Substitutions in a nanobody designed against an archaeal CoA transferase

The target was a CoA transferase from Archaea, possibly a single domain of it: MPYRAFQAADGEVAIAVGSDAQWAKLVAALELTLPEDAEWSTNPSRVTDRVRVETCVAKAVAPLTRAEVEARLVGVPCAPVNRILEALDDAQAKATGARIETDGVPHVASPHRFHT

The starting nanobody, numbered sequentially like the target, was: DVQLVESGGGLVNPGGSLRLSCAASGRTFGPRAMGWFRQAPGKEREFVVAINWLGRTADAVSLEGRFTISRDNAKNTVYLQINSLRPEDTAVYYCASANTGNPRLWGNPGEYRYWGQGTLVTVSS

Structure prediction before any mutation:
């Protein structure tokens, strides 16, 4: 972890940290300032402190565009959310699922957006 | 353990070179930027050089590039290569682990969470 979407200046960007080495790359690339008592060098330690870890990353991502985040996070899985949704639509589309969320208005002929 | 342990200090002749090592734990090393400071007798602690996990460095301009930092992320170890040693380089050298990833702040000792006990470098006059 982190393994989620974050709000950038121009939309959402998904970031997927799959190893402690990728976490270290992210910390250096985004120039994170860690809380004084943070012990986040291992995935279990980041999971234990998930809220603070995600808040720290979210704060660093918020002022950047999605393109800037991608350019900095070379070697860390990272993509704009719309690319992820396109891939997931092919593999995971629900017949009853519709997505009317805040980031756009994709209309589905029969089902409407999934949420919650 | 949460210790930083410096080694490699000693007595050297002017013009010589010395390599200091800093052994760290995953907790004090991890994704953190690592730095070297020094303190000469009667002086304030002075920033020497720092390095982040990706190898980006910042150094004190007054030291004229004579101090080179490197890190081995697999061994949790940081090194300081000191070249062209001068009597004024005589000091206790400290390894430190930073909370901040901002290179502009690496010169501030208050940004460092963990500190070693130091290793003495003496350059004969």
């Amino acid at each position: 972890m982190p393994y989620r979407a974050f709000q950038a200046a121009d939309g959402e960007v998904a970031i997927a940290v799959g190893s402690d080495a990728q976490w270290a790359k992210l910390v250096a690339a985004l120039e994170l300032t860690l809380p004084e008592d943070a012990e986040w060098s291992t995935n279990p330690s980041r999971v234990t402190d998930r809220v603070r870890v995600e808040t720290c990353v979210a704060k660093a991502v918020a002022p950047l565009t999605r393109a800037e985040v991608e350019a900095r996070l070379v070697g860390v899985p990272c993509a704009p959310v719309n690319r992820i949704l396109e891939a997931l639509d092919d593999a995971q589309a629900k017949a009853t699922g519709a997505r009317i969320e805040t980031d756009g208005v994709p209309h589905v002929a029969s089902p409407h957006r999934f949420h919650t | 353990d949460v210790q930083l342990v410096e080694s490699g200090g000693g007595l050297v002749n002017p013009g010589g070179s010395l390599r200091l090592s800093c052994a760290a734990s995953g907790r004090t090393f991890g994704p953190r930027a690592m730095g070297w400071f020094r303190q000469a007798p009667g002086k304030e602690r002075e920033f020497v050089v720092a390095i982040n996990w990706l190898g980006r460095t910042a150094d004190a301009v007054s030291l004229e590039g004579r101090f080179t930092i490197s890190r081995d992320n697999a061994k949790n170890t940081v090194y300081l290569q000191i070249n062209s040693l001068r009597p004024e380089d005589t000091a206790v050298y400290y390894c430190a682990s930073a909370n901040t990833g901002n290179p502009r702040l690496w010169g501030n000792p208050g940004e460092y969470r963990y500190w070693g006990q130091g290793t003495l470098v003496t350059v004969s006059s």

All structures and outcomes described here came from computation, not from measurements of binding.

The first mutant, A58L/L105I, was predicted to weaken binding. Neither Ala58 in the nanobody's CDR2 nor Leu105 in its CDR3 had made steady contact with the target, and the mutant could not be docked reliably, so contacts offered no explanation. The starting design remained the running best.

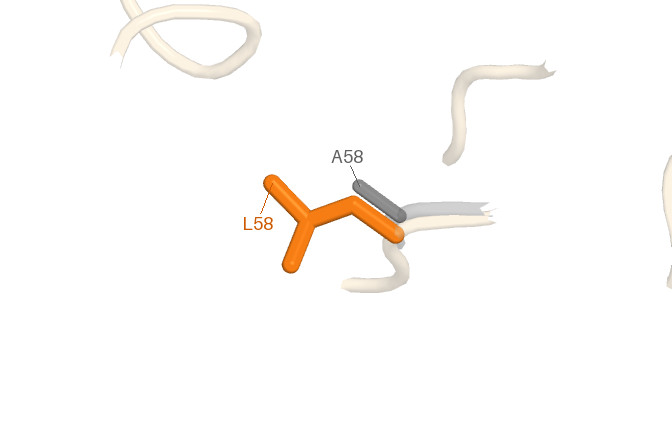
A58L has no target residue near enough to draw; in all close-ups the old side chain is gray, the new one orange and any target residues blue. These views use one predicted model apiece and draw its polar contacts as dashes; some don't hold up in repeat predictions, and the text doesn't count them.

With G26L/R113Q, the modelled interaction got weaker. Leu26 in CDR1 packed against target Ser41, which glycine had only grazed, but the nanobody's Pro31 lost its own contact with that serine. In CDR3, Gln113 still lay against target Glu36 but lacked arginine's hydrogen bond to its backbone. Losing that bond, and a positive charge beside an acidic loop, may have contributed.

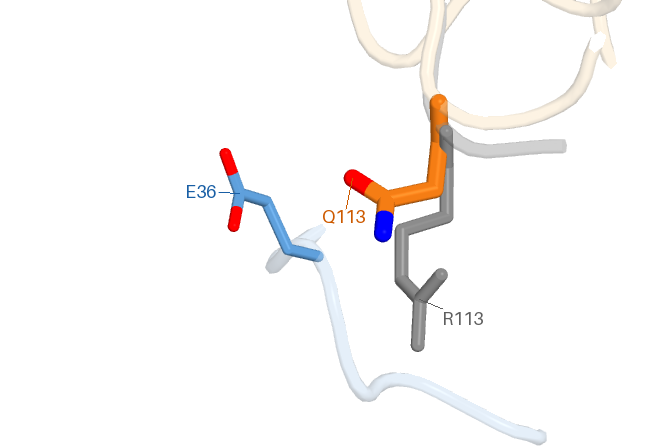
R113Q is shown with target Glu36.

R27K/L54T was predicted to impair binding. Lys27 in CDR1 stayed against target Glu39 without forming arginine's salt bridge. In CDR2, Leu54 had covered Lys25, Ala28 and Ala29 on a target helix, whereas the shorter, more polar threonine only brushed Ala28. Nanobody Trp53 also lost contact with target Lys25, although Asn99 in CDR3 gained one with target Glu36. Either substitution could have been responsible.

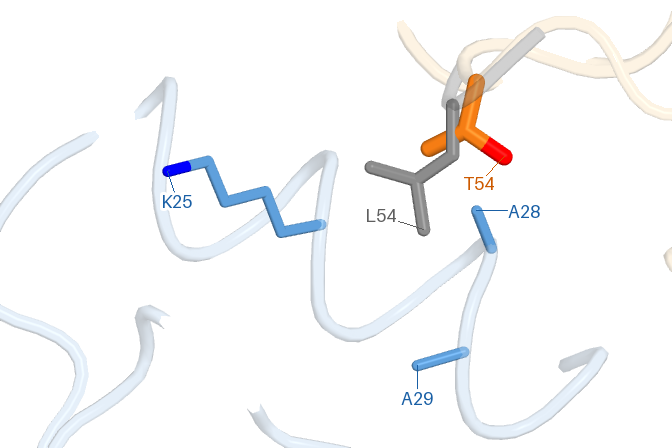
L54T is shown with target Lys25, Ala28 and Ala29.

The G30N/P103G mutant was less likely to bind, by the model. Gly30 in CDR1 and Pro103 in CDR3 had only skimmed target Ser41 and Glu31, respectively, and the mutant had no dependable binding position. Glycine and proline strongly influence backbone shape, so altered loop conformations were a possible cause.

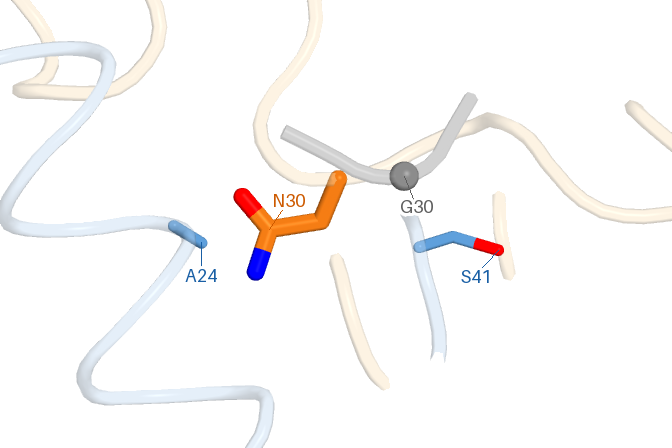
G30N, laid onto the earlier design's pose, is shown with target Ala24 and Ser41.

R32K/T100S was predicted to diminish binding sharply. Arg32 in CDR1 had packed against target Leu34 and hydrogen-bonded to the backbone of target Ala38, while Thr100 in CDR3 had hydrogen-bonded to target Thr33. The mutant yielded no trustworthy complex. Both substitutions were conservative, but lysine lacks arginine's broad hydrogen-bonding group and serine lacks threonine's methyl, and either difference may have mattered.

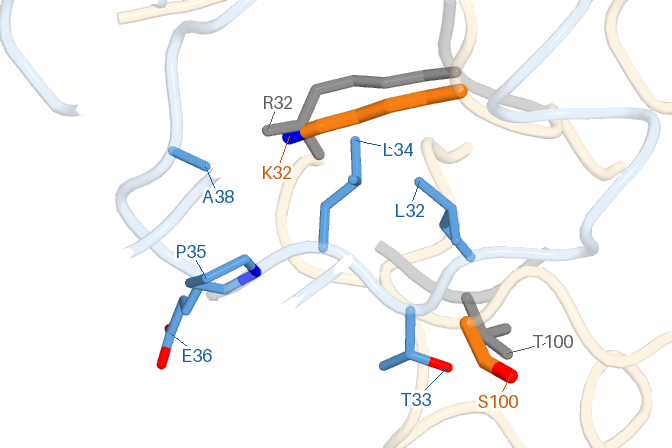
R32K/T100S is shown with target Leu32 through Glu36 and Ala38.

W53Y/R113K was predicted to improve binding. The smaller ring of Tyr53 in CDR2 kept tryptophan's contacts with target Ala24 and Lys25 but not with Ala21. Lys113 retained the positive charge and the hydrogen bond to the backbone of target Glu36, while no longer packing against that residue. These reduced contacts did not explain the gain. Both substitutions were carried forward in the new running best.

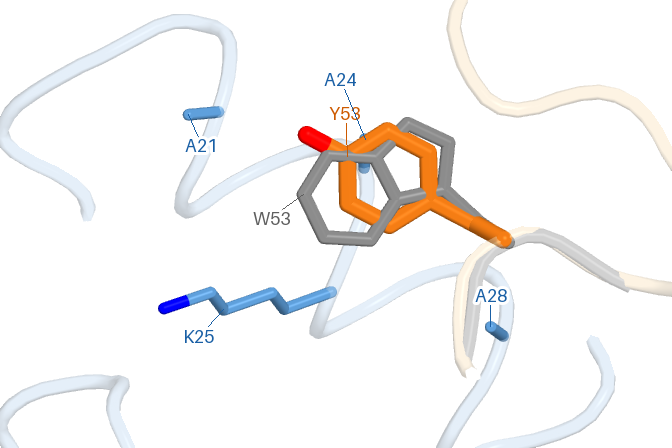
W53Y, with the old binder laid onto the new pose, is shown with target Ala21, Ala24, Lys25 and Ala28.

The modelled interaction got weaker with A58H/E111L. Neither nanobody position, 58 in CDR2 or 111 in CDR3, touched the target consistently before or after substitution, so any cause was probably indirect.

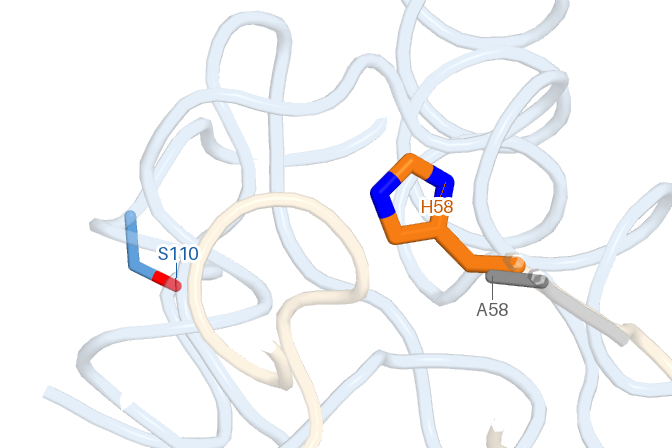
A58H is shown with target Ser110.

L54A/A58L left the nanobody far less likely to bind, by the model. Ala54 kept only a glancing contact with target Ala28, and Leu58 formed no steady contact. Nanobody Pro31 and Asn52 also stopped packing against target Trp23 and Ala28, respectively. A single methyl group was probably too small to cover the helix surface that leucine had occupied, although A58L may have added to the loss.

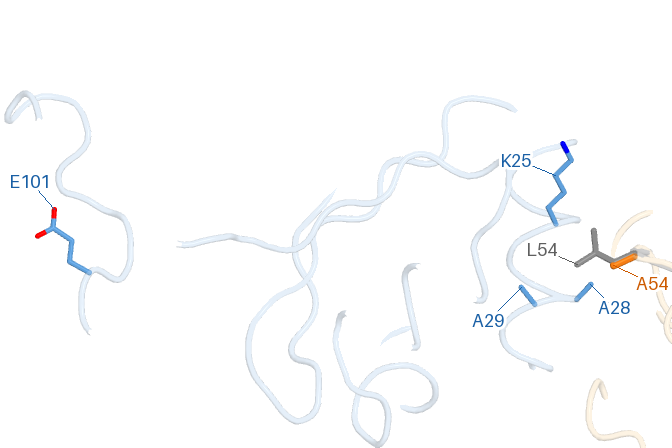
L54A is shown with target Lys25, Ala28, Ala29 and Glu101.

L54I/G55R left predicted binding about the same. Ile54 reproduced leucine's packing against target Lys25, Ala28 and Ala29, suggesting that a hydrophobic side chain of equal size could serve. Arg55 in CDR2, like the glycine before it, found no steady partner. Two hydrogen bonds disappeared without evident net cost, from nanobody Arg32 to the target Ala38 backbone and from nanobody Tyr114 to target Glu39. The running best was retained.

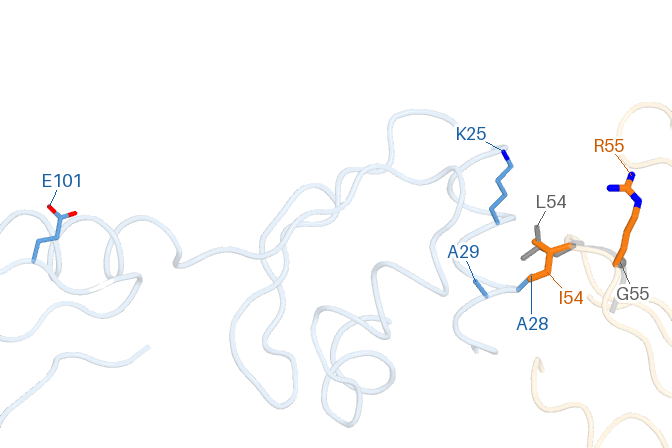
L54I/G55R is shown with target Lys25, Ala28, Ala29 and Glu101.

With G55A/A58G, the modelled interaction was essentially unchanged, and neither substitution was kept. Both CDR2 positions remained without steady target contacts and appeared to tolerate this exchange of small residues. A salt bridge gained between nanobody Arg27 and target Glu39 brought no clear benefit.

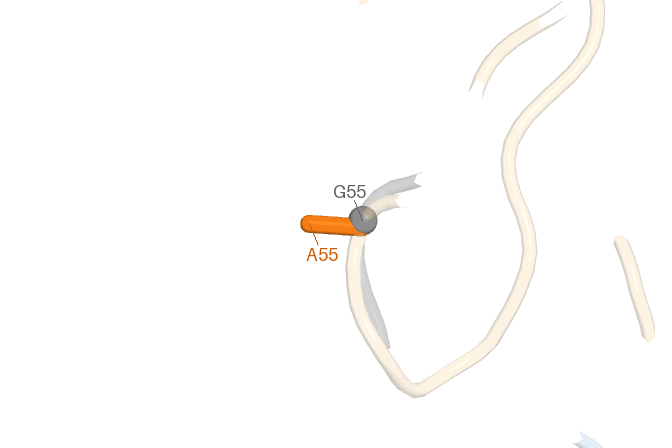
G55A is shown without target residues, none being close enough to draw.

R32P/N52D was predicted to impair binding severely. Nanobody Arg32 had engaged target Leu34 and the Ala38 backbone, and Asn52 in CDR2 had rested on target Ala28. The mutant could not be placed with confidence. Proline removed a hydrogen-bond donor and constrained CDR1, while aspartate introduced a charge where asparagine had met a nonpolar side chain. Either could have disrupted the interface.

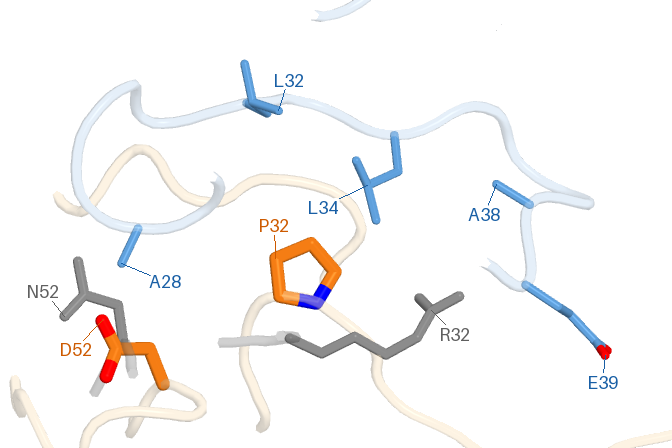
R32P/N52D is shown with target Ala28, Leu32, Leu34, Ala38 and Glu39.

The modelled interaction got much weaker with Y53W/L54A. The restored Trp53 packed only against target Ala24, losing Lys25, and Ala54 again just grazed target Ala28. The nanobody shifted, its Pro31 leaving target Trp23 and Ser41 and its Asn52 leaving target Ala28. New contacts with target Glu36, packing by Asn99 and a salt bridge from Lys113, did not compensate. A second large loss involving L54A pointed to a need for bulk at that position.

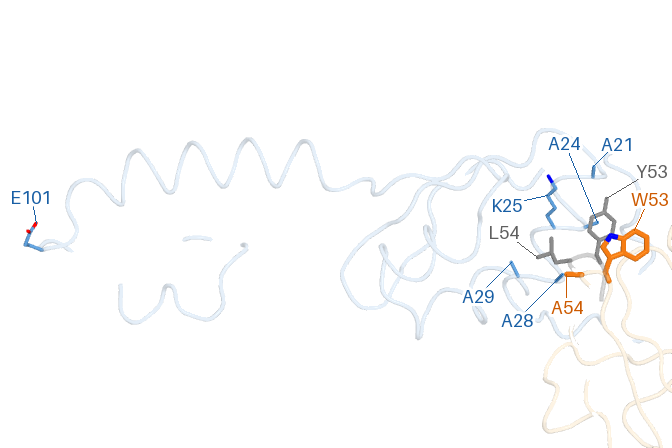
Y53W/L54A is shown with target Ala21, Ala24, Lys25, Ala28, Ala29 and Glu101.

G26S/P103L was predicted to diminish binding. Ser26 in CDR1 and Leu103 in CDR3 made the same marginal contacts as their predecessors, with target Ser41 and Glu31, respectively. The contacts therefore left the decline unexplained.

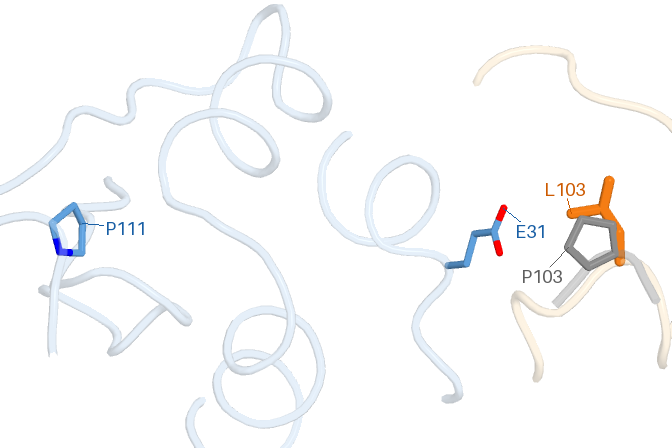
P103L is shown with target Glu31 and Pro111.

The L54D/K113R mutant was much less likely to bind, by the model. Asp54 packed against target Ala28 but lost Lys25 and Ala29. Arg113 kept the hydrogen bond to the target Glu36 backbone and regained packing on that residue, and nanobody Arg56 gained a hydrogen bond to the target Ala28 backbone. The likelier liability was aspartate, a short, charged side chain on a largely nonpolar patch.

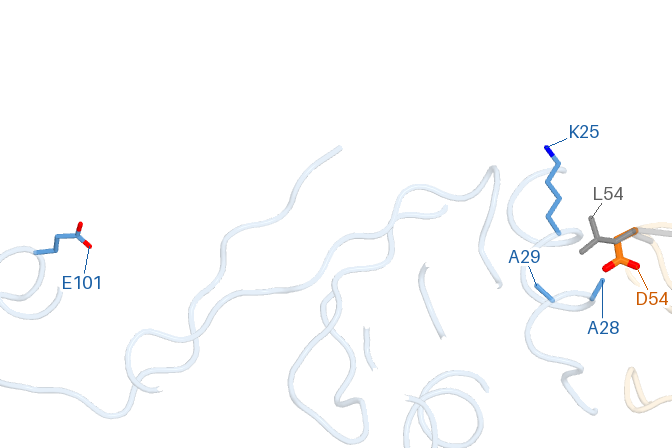
L54D is shown with target Lys25, Ala28, Ala29 and Glu101.

L105I/W106F was predicted to strengthen binding. In CDR3, Ile105 packed against target Thr33, whereas leucine had made no steady contact, and Phe106, like tryptophan, made none. The nanobody shifted, and its Asn99 gained packing on target Leu34 and hydrogen bonds to the backbones of target Pro35 and Ala38. Nanobody Arg32 lost its contacts with target Leu34 and Ala38, and Lys113 lost its bond to target Glu36. A closer fit of CDR3 along the target loop may have outweighed these losses. L105I had fared worse alongside A58L in the starting design, so neither substitution could be credited alone. This mutant became the running best.

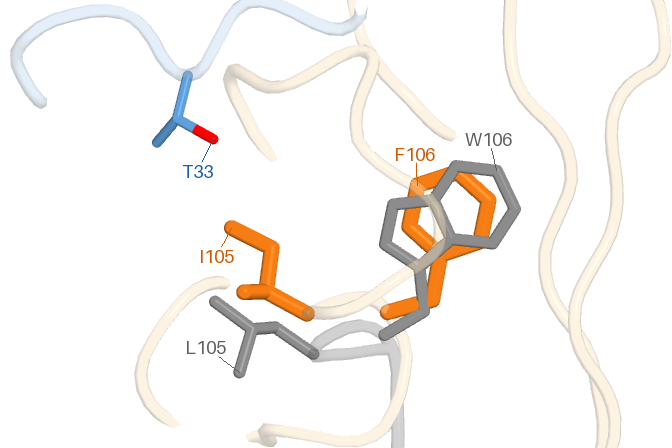
L105I/W106F is shown with target Thr33.

L54E/I105M was predicted to weaken binding greatly. It replaced both the leucine covering target Lys25, Ala28 and Ala29 and the isoleucine resting on target Thr33, and no reliable complex emerged. As with aspartate, a carboxylate probably suited the helix patch poorly despite the nearby lysine, though the flexible methionine may also have contributed.

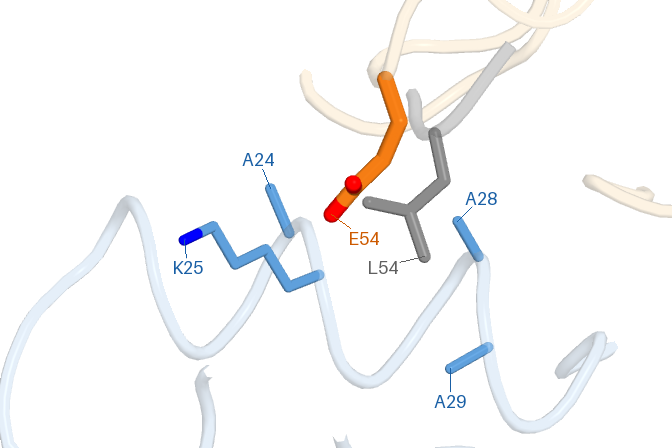
L54E is shown with target Ala24, Lys25, Ala28 and Ala29.

The best design overall carried W53Y/L105I/W106F/R113K, had a confidently modelled interface and was predicted to bind far better than the starting nanobody. Its sequence was: DVQLVESGGGLVNPGGSLRLSCAASGRTFGPRAMGWFRQAPGKEREFVVAINYLGRTADAVSLEGRFTISRDNAKNTVYLQINSLRPEDTAVYYCASANTGNPRIFGNPGEYKYWGQGTLVTVSS

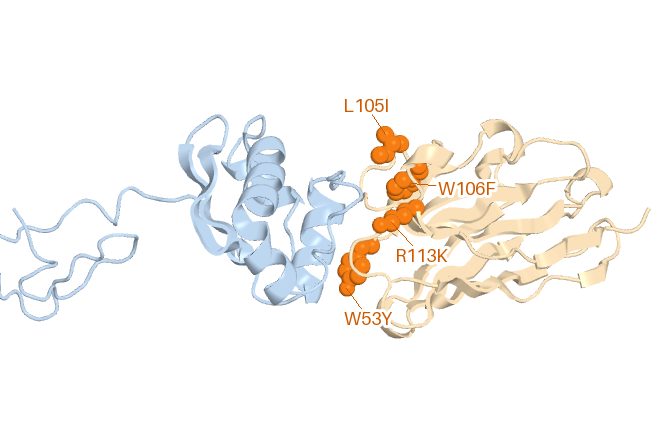
The final complex is shown with the target pale blue, the nanobody pale orange and the side chains that differ from the start as orange spheres.

Overall, the predictions favored a binder that covered the target helix with nonpolar surface and hydrogen-bonded along the following loop. The clearest preference was for leucine or isoleucine at nanobody position 54, over target Lys25, Ala28 and Ala29. Beside it, the best design placed Tyr53 against target Ala24 and Lys25, Asn52 against target Ala28, and Pro31 against target Trp23, Ala24, Val27 and Ser41. In CDR3, Asn99, Thr100 and Gly101 hydrogen-bonded to the target stretch from Leu32 to Ala38, largely through its backbone, while Ile105 covered target Thr33 and Asn102 and Pro103 lay against target Glu31. Nanobody Arg27 and Arg56 supplied positive partners for target Glu39 and Glu31, respectively, although nanobody Asp1 remained as an untested like charge near target Glu39.

The predictions argued most strongly against small, polar or acidic side chains at nanobody position 54. They also disfavored mutants that replaced Gly26, Arg32 or Pro103 or enlarged Ala58, although each of these changes was tested only together with another substitution.